The target is aspartate 1-decarboxylase, the enzyme that converts aspartate to β-alanine. The binding site is a patch of β-strands and loops, and the binder is an 80-residue miniprotein that lays two helices across it.

Target sequence: MSTDGATTTGTGSDRAPGSLRRPMMIGKIHRATVTQANLHYVGSITVDCDLLDAADLYPGQQVDVVDVTNGSRLTTYVIPGERGAGQVCINGAAAHHVRPGDTVILIAYGTMSSADARHFLPHVVFVDGDNRIVEVSDEPGQVPDGYDLEPSGLPIHDLQVAVGVE

Starting binder sequence: SEREEELAFELRVLRLMQGELAEMRVMAAETKAEVDREAAAGGDPGEIERKRASLKSMRQTIPGMEAFIPKAKVVIAALQ

This is the structural model for those sequences.
Amino acid sequence: MSTDGATTTGTGSDRAPGSLRRPMMIGKIHRATVTQANLHYVGSITVDCDLLDAADLYPGQQVDVVDVTNGSRLTTYVIPGERGAGQVCINGAAAHHVRPGDTVILIAYGTMSSADARHFLPHVVFVDGDNRIVEVSDEPGQVPDGYDLEPSGLPIHDLQVAVGVE
Amino acid sequence: SEREEELAFELRVLRLMQGELAEMRVMAAETKAEVDREAAAGGDPGEIERKRASLKSMRQTIPGMEAFIPKAKVVIAALQ
């Protein structure tokens, strides 16, 4: 265990006494590909259990879904999908806006004390075009080399190959 | 206690997943019946295809929820 070399302020005047709780990003699944959309179920998002485990997300946990393809953002909850299947399925009315083939980011927030926030390490999951885990990181702003450098910003699989198009 | 709070949490998750599974099974059955009825009546092919896609998605989701439930019960048993 290495000590950081940072000078501690040592101040209890951080303006965040022990009673302040902060919403912090605790888990993220970065640039997953939506595999299905299901208007005929209640609002939720089905996510492969491998991805949920890697992002430390519980069934029923609230997530924001940011659709990188079209700019939509919504809040829903996760339900477990078949492990290893790569399923990411938007359920309910959000299926009008989040479509198969879209690239999405799932972001979970938790509330914690300032003391916990200083030491909390989030679970940031990077996936490939088949929603297979490429890397799990504890640095929210850091991405694997070359990961986000898709031409035009489109998913690795182009839109004409989107799930459900024959 | 922390253990009691963890148990209460796991019970809430189990109840949520059992409810979601039961509801999705109902909706899958209803969607299948609608597809069968509409196909037999010569309904709109585009709408039938969309319902078939939804049915396929639900059928893919159900096994994941089914596999989750016994794991949740094991965790709960360990907390009791």

At the start, the binder's first helix meets target residues Y41, Y58, P59, Y77, I79 and P80. Its second helix shares the two prolines and also covers a more polar area, including the target's Q36, N38, T46 and Q87. All structures here are computed, and each change in binding is a model's estimate, not a measurement. Each design is compared with the working design, meaning the best one so far.

## Design 1: position 24

Changing M to R at position 24, in the first helix, makes predicted binding far weaker. The methionine rests against the target's Y41, while with arginine the model cannot place the binder reliably. A charged group may be a poor fit for this spot.

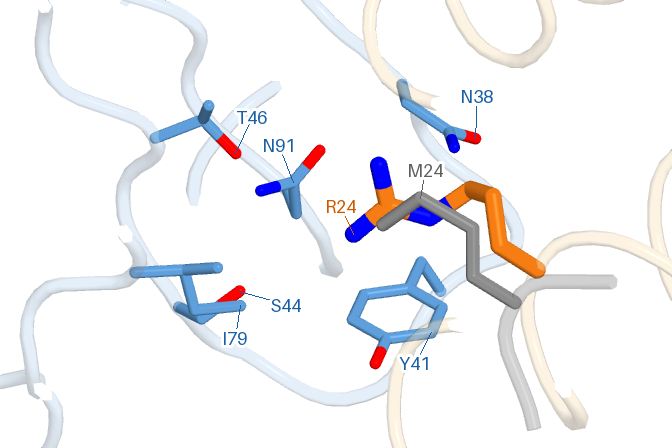
M to R at position 24, with the old side chain gray, the new one orange, and target residues including Y41, I79 and N91 blue. In every panel, a dashed line is a polar contact in that particular model; only those that persist from model to model count as bonds in the text.

## Design 2: positions 23 and 57

With E to W at position 23 and S to L at position 57, the design is less likely to bind, by the model. Originally, E23 touches the target's Y41, and S57, in the second helix, touches its Q36. The variant has no dependable bound structure, and the two effects cannot be separated.

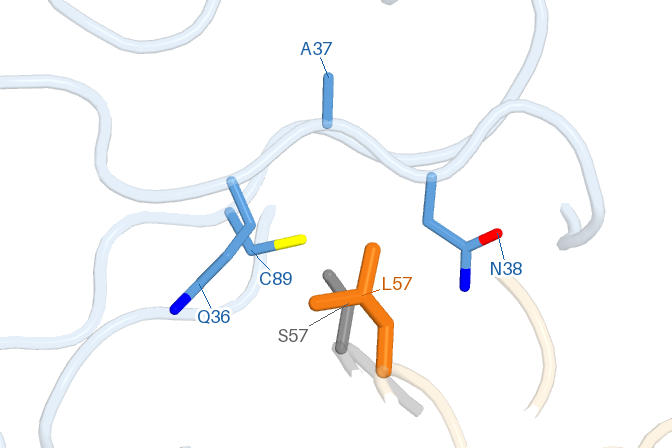
S to L at position 57, near target residues Q36, A37, N38 and C89.

## Design 3: positions 13 and 24

Pairing V to I at position 13 with M to Y at position 24 has a negative predicted effect. The original residues lie against the target's P59 and Y41, respectively. Both replacements are larger, but the binder's placement becomes too uncertain to show what either does. The start remains the working design.

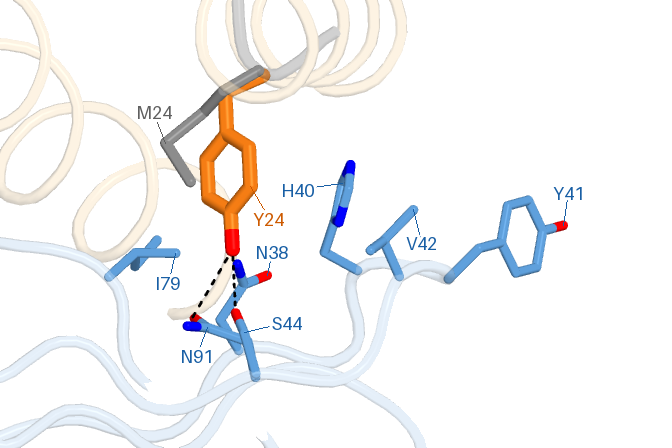
M to Y at position 24, with target residues including Y41, I79 and N91.

## Design 4: position 63

Substituting P to R at position 63 makes predicted binding far stronger. The proline has no consistent contact with the target, whereas arginine lies against the target's loop residue E82 and forms a salt bridge with it.

Neighboring contacts shift too. The binder's Q60 gains a backbone-to-backbone hydrogen bond with E82, its S57 bonds to the target's Q87, and its T61 meets the target's I79. In exchange, S54 and Q60 give up contacts with the target's H40 and Q36. Proline lacks the backbone NH that helices use for hydrogen bonding, so removing it may help the second helix settle. This becomes the working design.

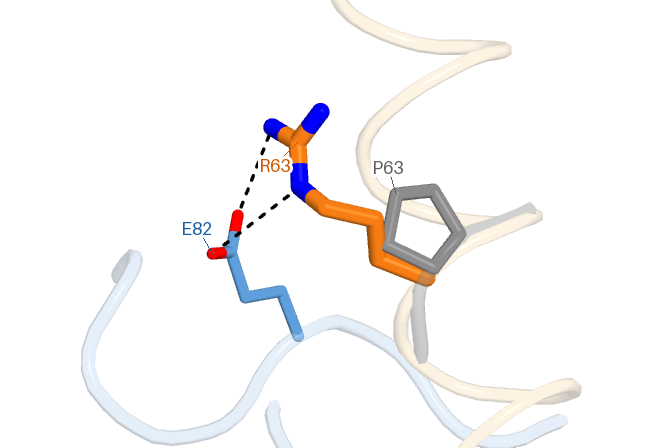
P to R at position 63, beside the target's E82.

## Design 5: position 23

Predicted binding is about the same after E to Y at position 23. In the working design, the glutamate only grazes the target's Y41 and V42. Tyrosine makes fuller contact with Y41, but this brings no evident benefit, and the substitution is not kept.

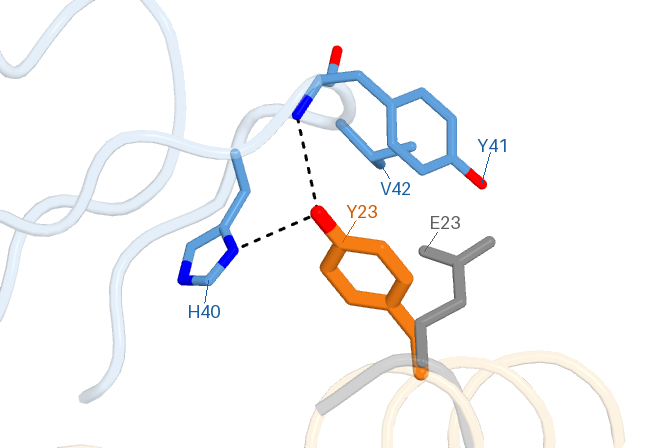
E to Y at position 23, with the target's H40, Y41 and V42.

## Design 6: position 64

With G to I at position 64, the model finds binding far less likely. The glycine sits just within reach of the target's P80, G81 and E82, and the variant yields no trustworthy complex. The second helix probably passes too close to the target here to fit a branched side chain, so glycine stays.

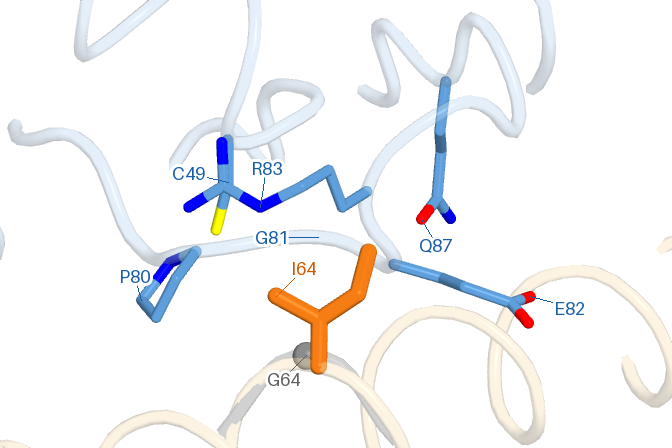
G to I at position 64, with the variant laid onto the earlier design's pose near the target's P80, G81 and E82.

## Design 7: positions 23 and 24

Together, E to G at position 23 and M to F at position 24 have a positive predicted effect. Where M24 only brushes the target's Y41 and N91, phenylalanine sits firmly against both and reaches I79. Position 23 remains marginal, and the binder's V13 loses contact with the target's P59. The ring looks like the source of the gain, though the pairing leaves that unproven. Both substitutions are carried forward.

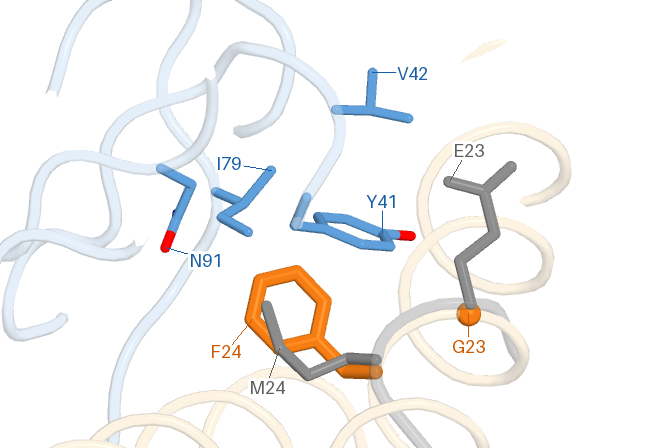
M to F at position 24 and E to G at position 23, with the target's Y41, V42, I79 and N91.

## Design 8: position 65

Predicted binding is much weaker with M to F at position 65. Methionine touches the target's P80, and phenylalanine adds I79. However, the binder's M17 loses I79 and its F24 loses the target's N91. The rigid ring may win its new contact by crowding the first helix. Methionine is retained.

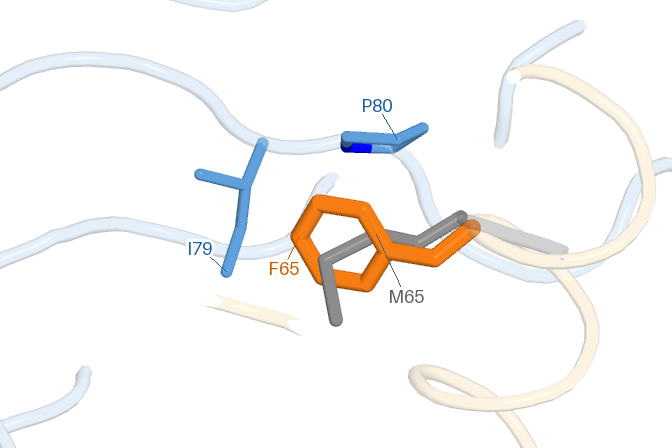
M to F at position 65, next to the target's I79 and P80.

## Design 9: position 24

Going from F to Y at position 24 weakens predicted binding. The added hydroxyl forms a hydrogen bond to the target's N91, but of the ring's packing against Y41, I79 and N91, only I79 remains. Elsewhere, the binder's V13 regains the target's P59. The new bond may not repay the cost of taking a hydroxyl out of water, and F24 stays.

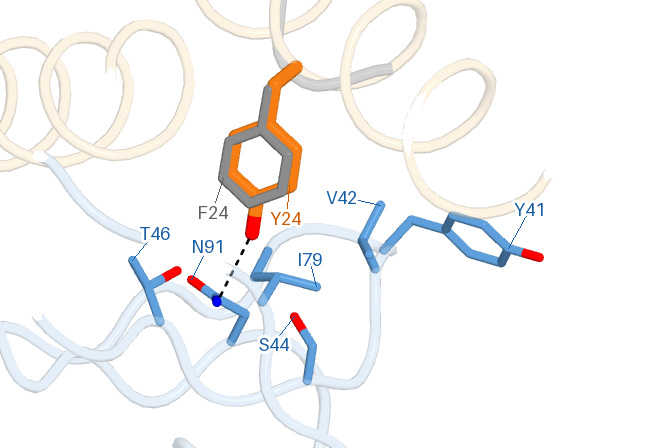
F to Y at position 24, among target residues including Y41, I79 and N91.

## Design 10: position 23

After G to K at position 23, the design is more likely to bind, by the model. Glycine hardly reaches the target's Y41, while lysine lies against it, though the binder's E20 loses contact with the target's I79. Lysine also favors a helix more than glycine does. That may contribute, since reaching Y41 with tyrosine makes no difference in design 5. K23 joins the working design.

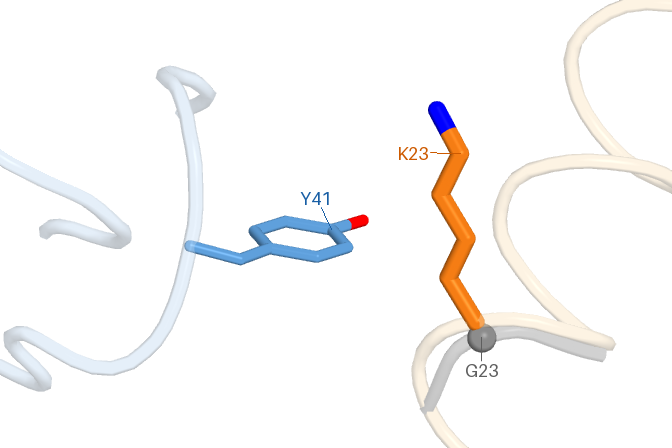
G to K at position 23, beside the target's Y41.

## Design 11: positions 9 and 13

Combining F to E at position 9 with V to I at position 13 leaves predicted binding essentially unchanged. Position 9 lets go of the target's Y58, but position 13 shifts from the target's P59 to Y58, and the binder's E10 forms a hydrogen bond to that tyrosine. The gains may offset the losses. Neither substitution is kept.

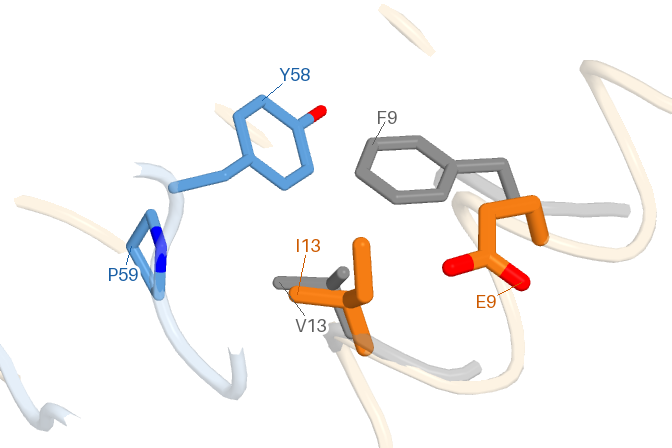
F to E at position 9 and V to I at position 13, with the target's Y58 and P59.

## Design 12: positions 57 and 61

The predicted effect of S to I at position 57 with T to Y at position 61 is strongly negative. Both original residues hydrogen-bond to the target's Q87, and T61 also bonds to its T46. The model finds no convincing placement for the variant, plausibly because bulky side chains disrupt this close polar fit. The pair is dropped.

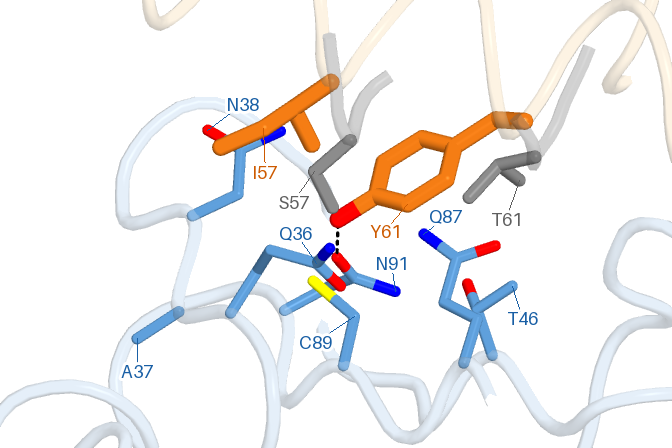
S to I at position 57 and T to Y at position 61, with target residues including Q36, T46 and Q87.

## Design 13: position 61

Changing T to N at position 61 makes binding far less likely, by the model. Asparagine keeps the hydrogen bonds to the target's T46 and Q87 and adds N91, but loses I79. Nearby, the binder's S57 loses its bonds to Q87, and its Q60 trades the backbone bond with the target's E82 for a bond to Q36. Threonine, which stays, seems to support the surrounding network through its shape as well as its polarity.

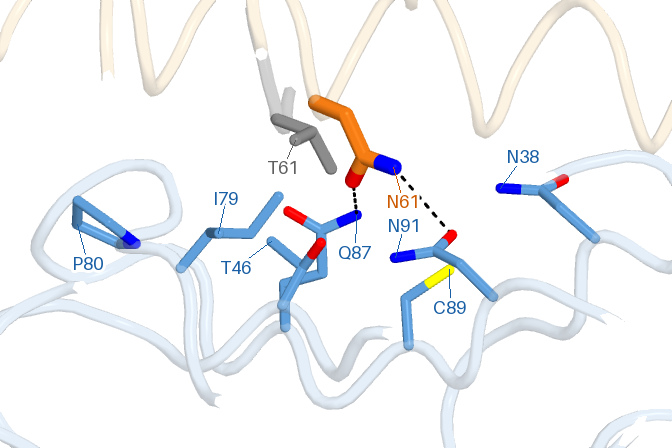
T to N at position 61, with target residues including T46, I79, Q87 and N91.

## Design 14: position 63

With R to N at position 63, the predicted effect is neutral. Asparagine still lies against the target's E82, with a hydrogen bond replacing the salt bridge. This suggests that the gain in design 4 owes less to charge than to removing proline or making some polar contact with E82. The working design keeps arginine.

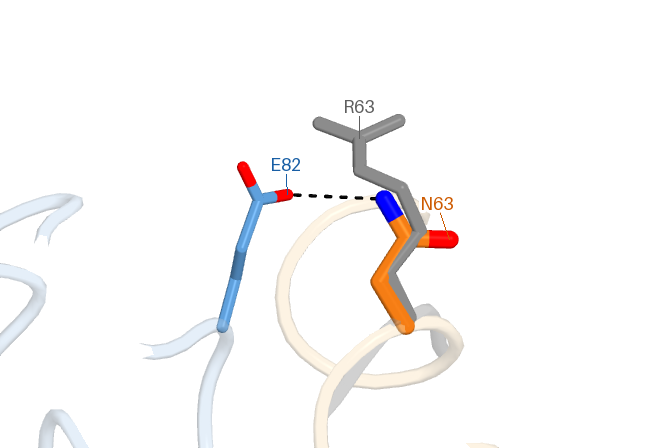
R to N at position 63, beside the target's E82.

## Design 15: position 57

On its own, S to L at position 57 makes predicted binding far weaker. Leucine preserves the contact with the target's Q36 and the backbone hydrogen bond to Q87, but has no hydroxyl for serine's side-chain bond to Q87. The binder's S54 also loses its bond to the target's N38. These polar losses probably account for the drop, and serine remains.

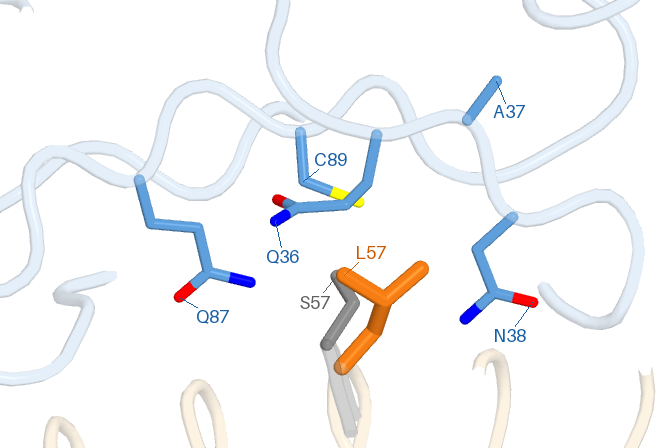
S to L at position 57, near target residues including Q36, N38 and Q87.

## Design 16: position 68

The model rates binding about as likely after F to M at position 68. Either side chain covers the target's P59 and P80, while contact with its I79 passes from the binder's M17 to E20. A flexible hydrophobic group apparently serves as well as a ring here. The substitution is not carried forward.

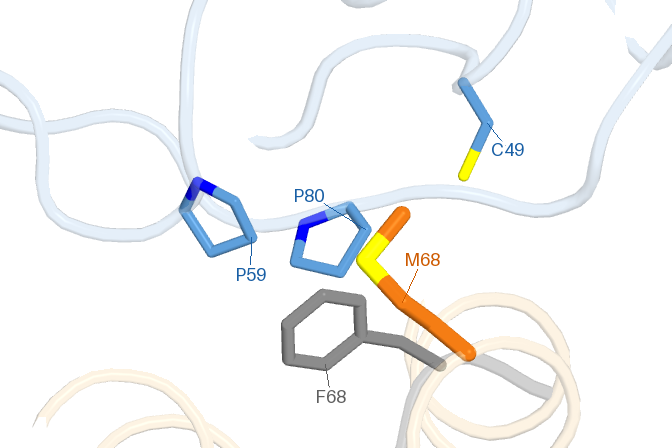
F to M at position 68, with the target's C49, P59 and P80.

## Design 17: positions 16 and 24

Predicted binding weakens with L to P at position 16 and F to Y at position 24. Proline gives up leucine's contact with the target's Y77, and the binder's E20 and M17 lose packing against Y77 and I79, respectively. Y24 touches the target's Y41 and I79 and again hydrogen-bonds to N91. Proline may distort the first helix, but tyrosine alone is unfavorable in design 9, so either could contribute. Neither is kept.

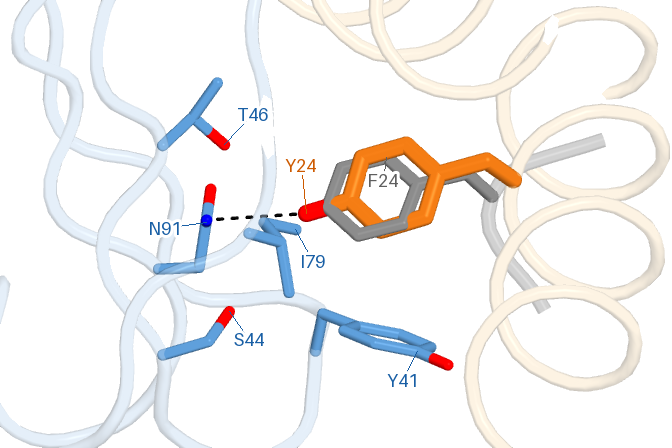
F to Y at position 24, with target residues including Y41, I79 and N91.

## Design 18: position 61

Substituting T to I at position 61 has a large negative predicted effect. Isoleucine is branched like threonine but lacks its hydroxyl, so it touches the target's T46 and C89 without the hydrogen bonds to T46 and Q87. The binder's S57 also loses its backbone bond to Q87, and its M17 and F24 lose the target's P59 and I79. A regained bond from Q60 to the target's Q36 apparently cannot compensate, and threonine stays.

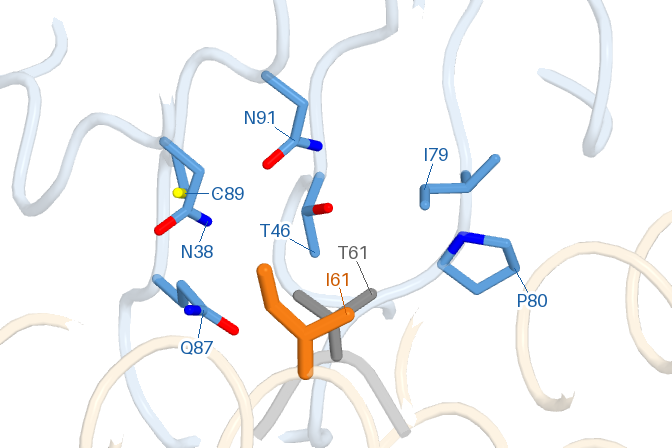
T to I at position 61, with target residues including T46, Q87 and C89.

## What this target wants

The best design overall is design 10, whose predicted binding is far stronger than that of the start. It carries E to K at position 23, M to F at position 24 and P to R at position 63.

Final binder sequence: SEREEELAFELRVLRLMQGELAKFRVMAAETKAEVDREAAAGGDPGEIERKRASLKSMRQTIRGMEAFIPKAKVVIAALQ

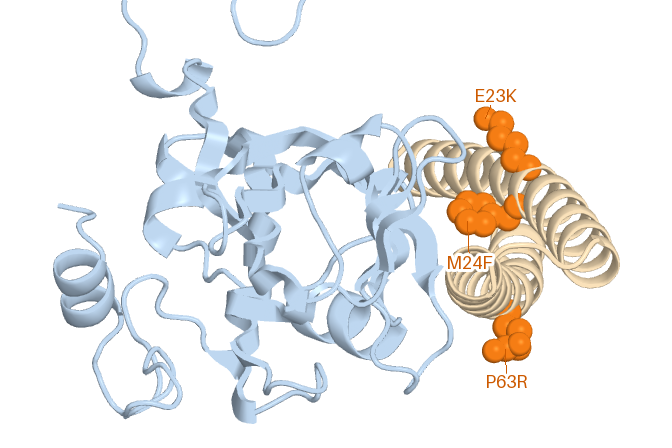
The whole final complex, with the target pale blue, the binder pale orange and the side chains that differ from the start as orange spheres.

On the binder's second helix, the predictions favor a close polar fit. S57 and T61 supply small hydroxyl-bearing side chains for the target's Q87 and T46, and every replacement tried fares poorly, even the polar asparagine at 61. Position 63 does well with arginine or asparagine facing the target's E82, and glycine at 64 appears to leave needed room.

Around the target's P59, I79 and P80, the predictions favor hydrophobic side chains: M17, phenylalanine at 24, flexible methionine at 65, and phenylalanine or methionine at 68. Lysine is preferred to glycine at 23, beside the target's Y41, while positions 9 and 13 tolerate the paired change tried.

The choices to avoid, by the model, are proline within these helices, bulk at 57 or 64, phenylalanine at 65, and arginine or tyrosine at 24. An added contact is worth judging by what happens to its neighbors, since several variants gain one and still have weaker predicted binding.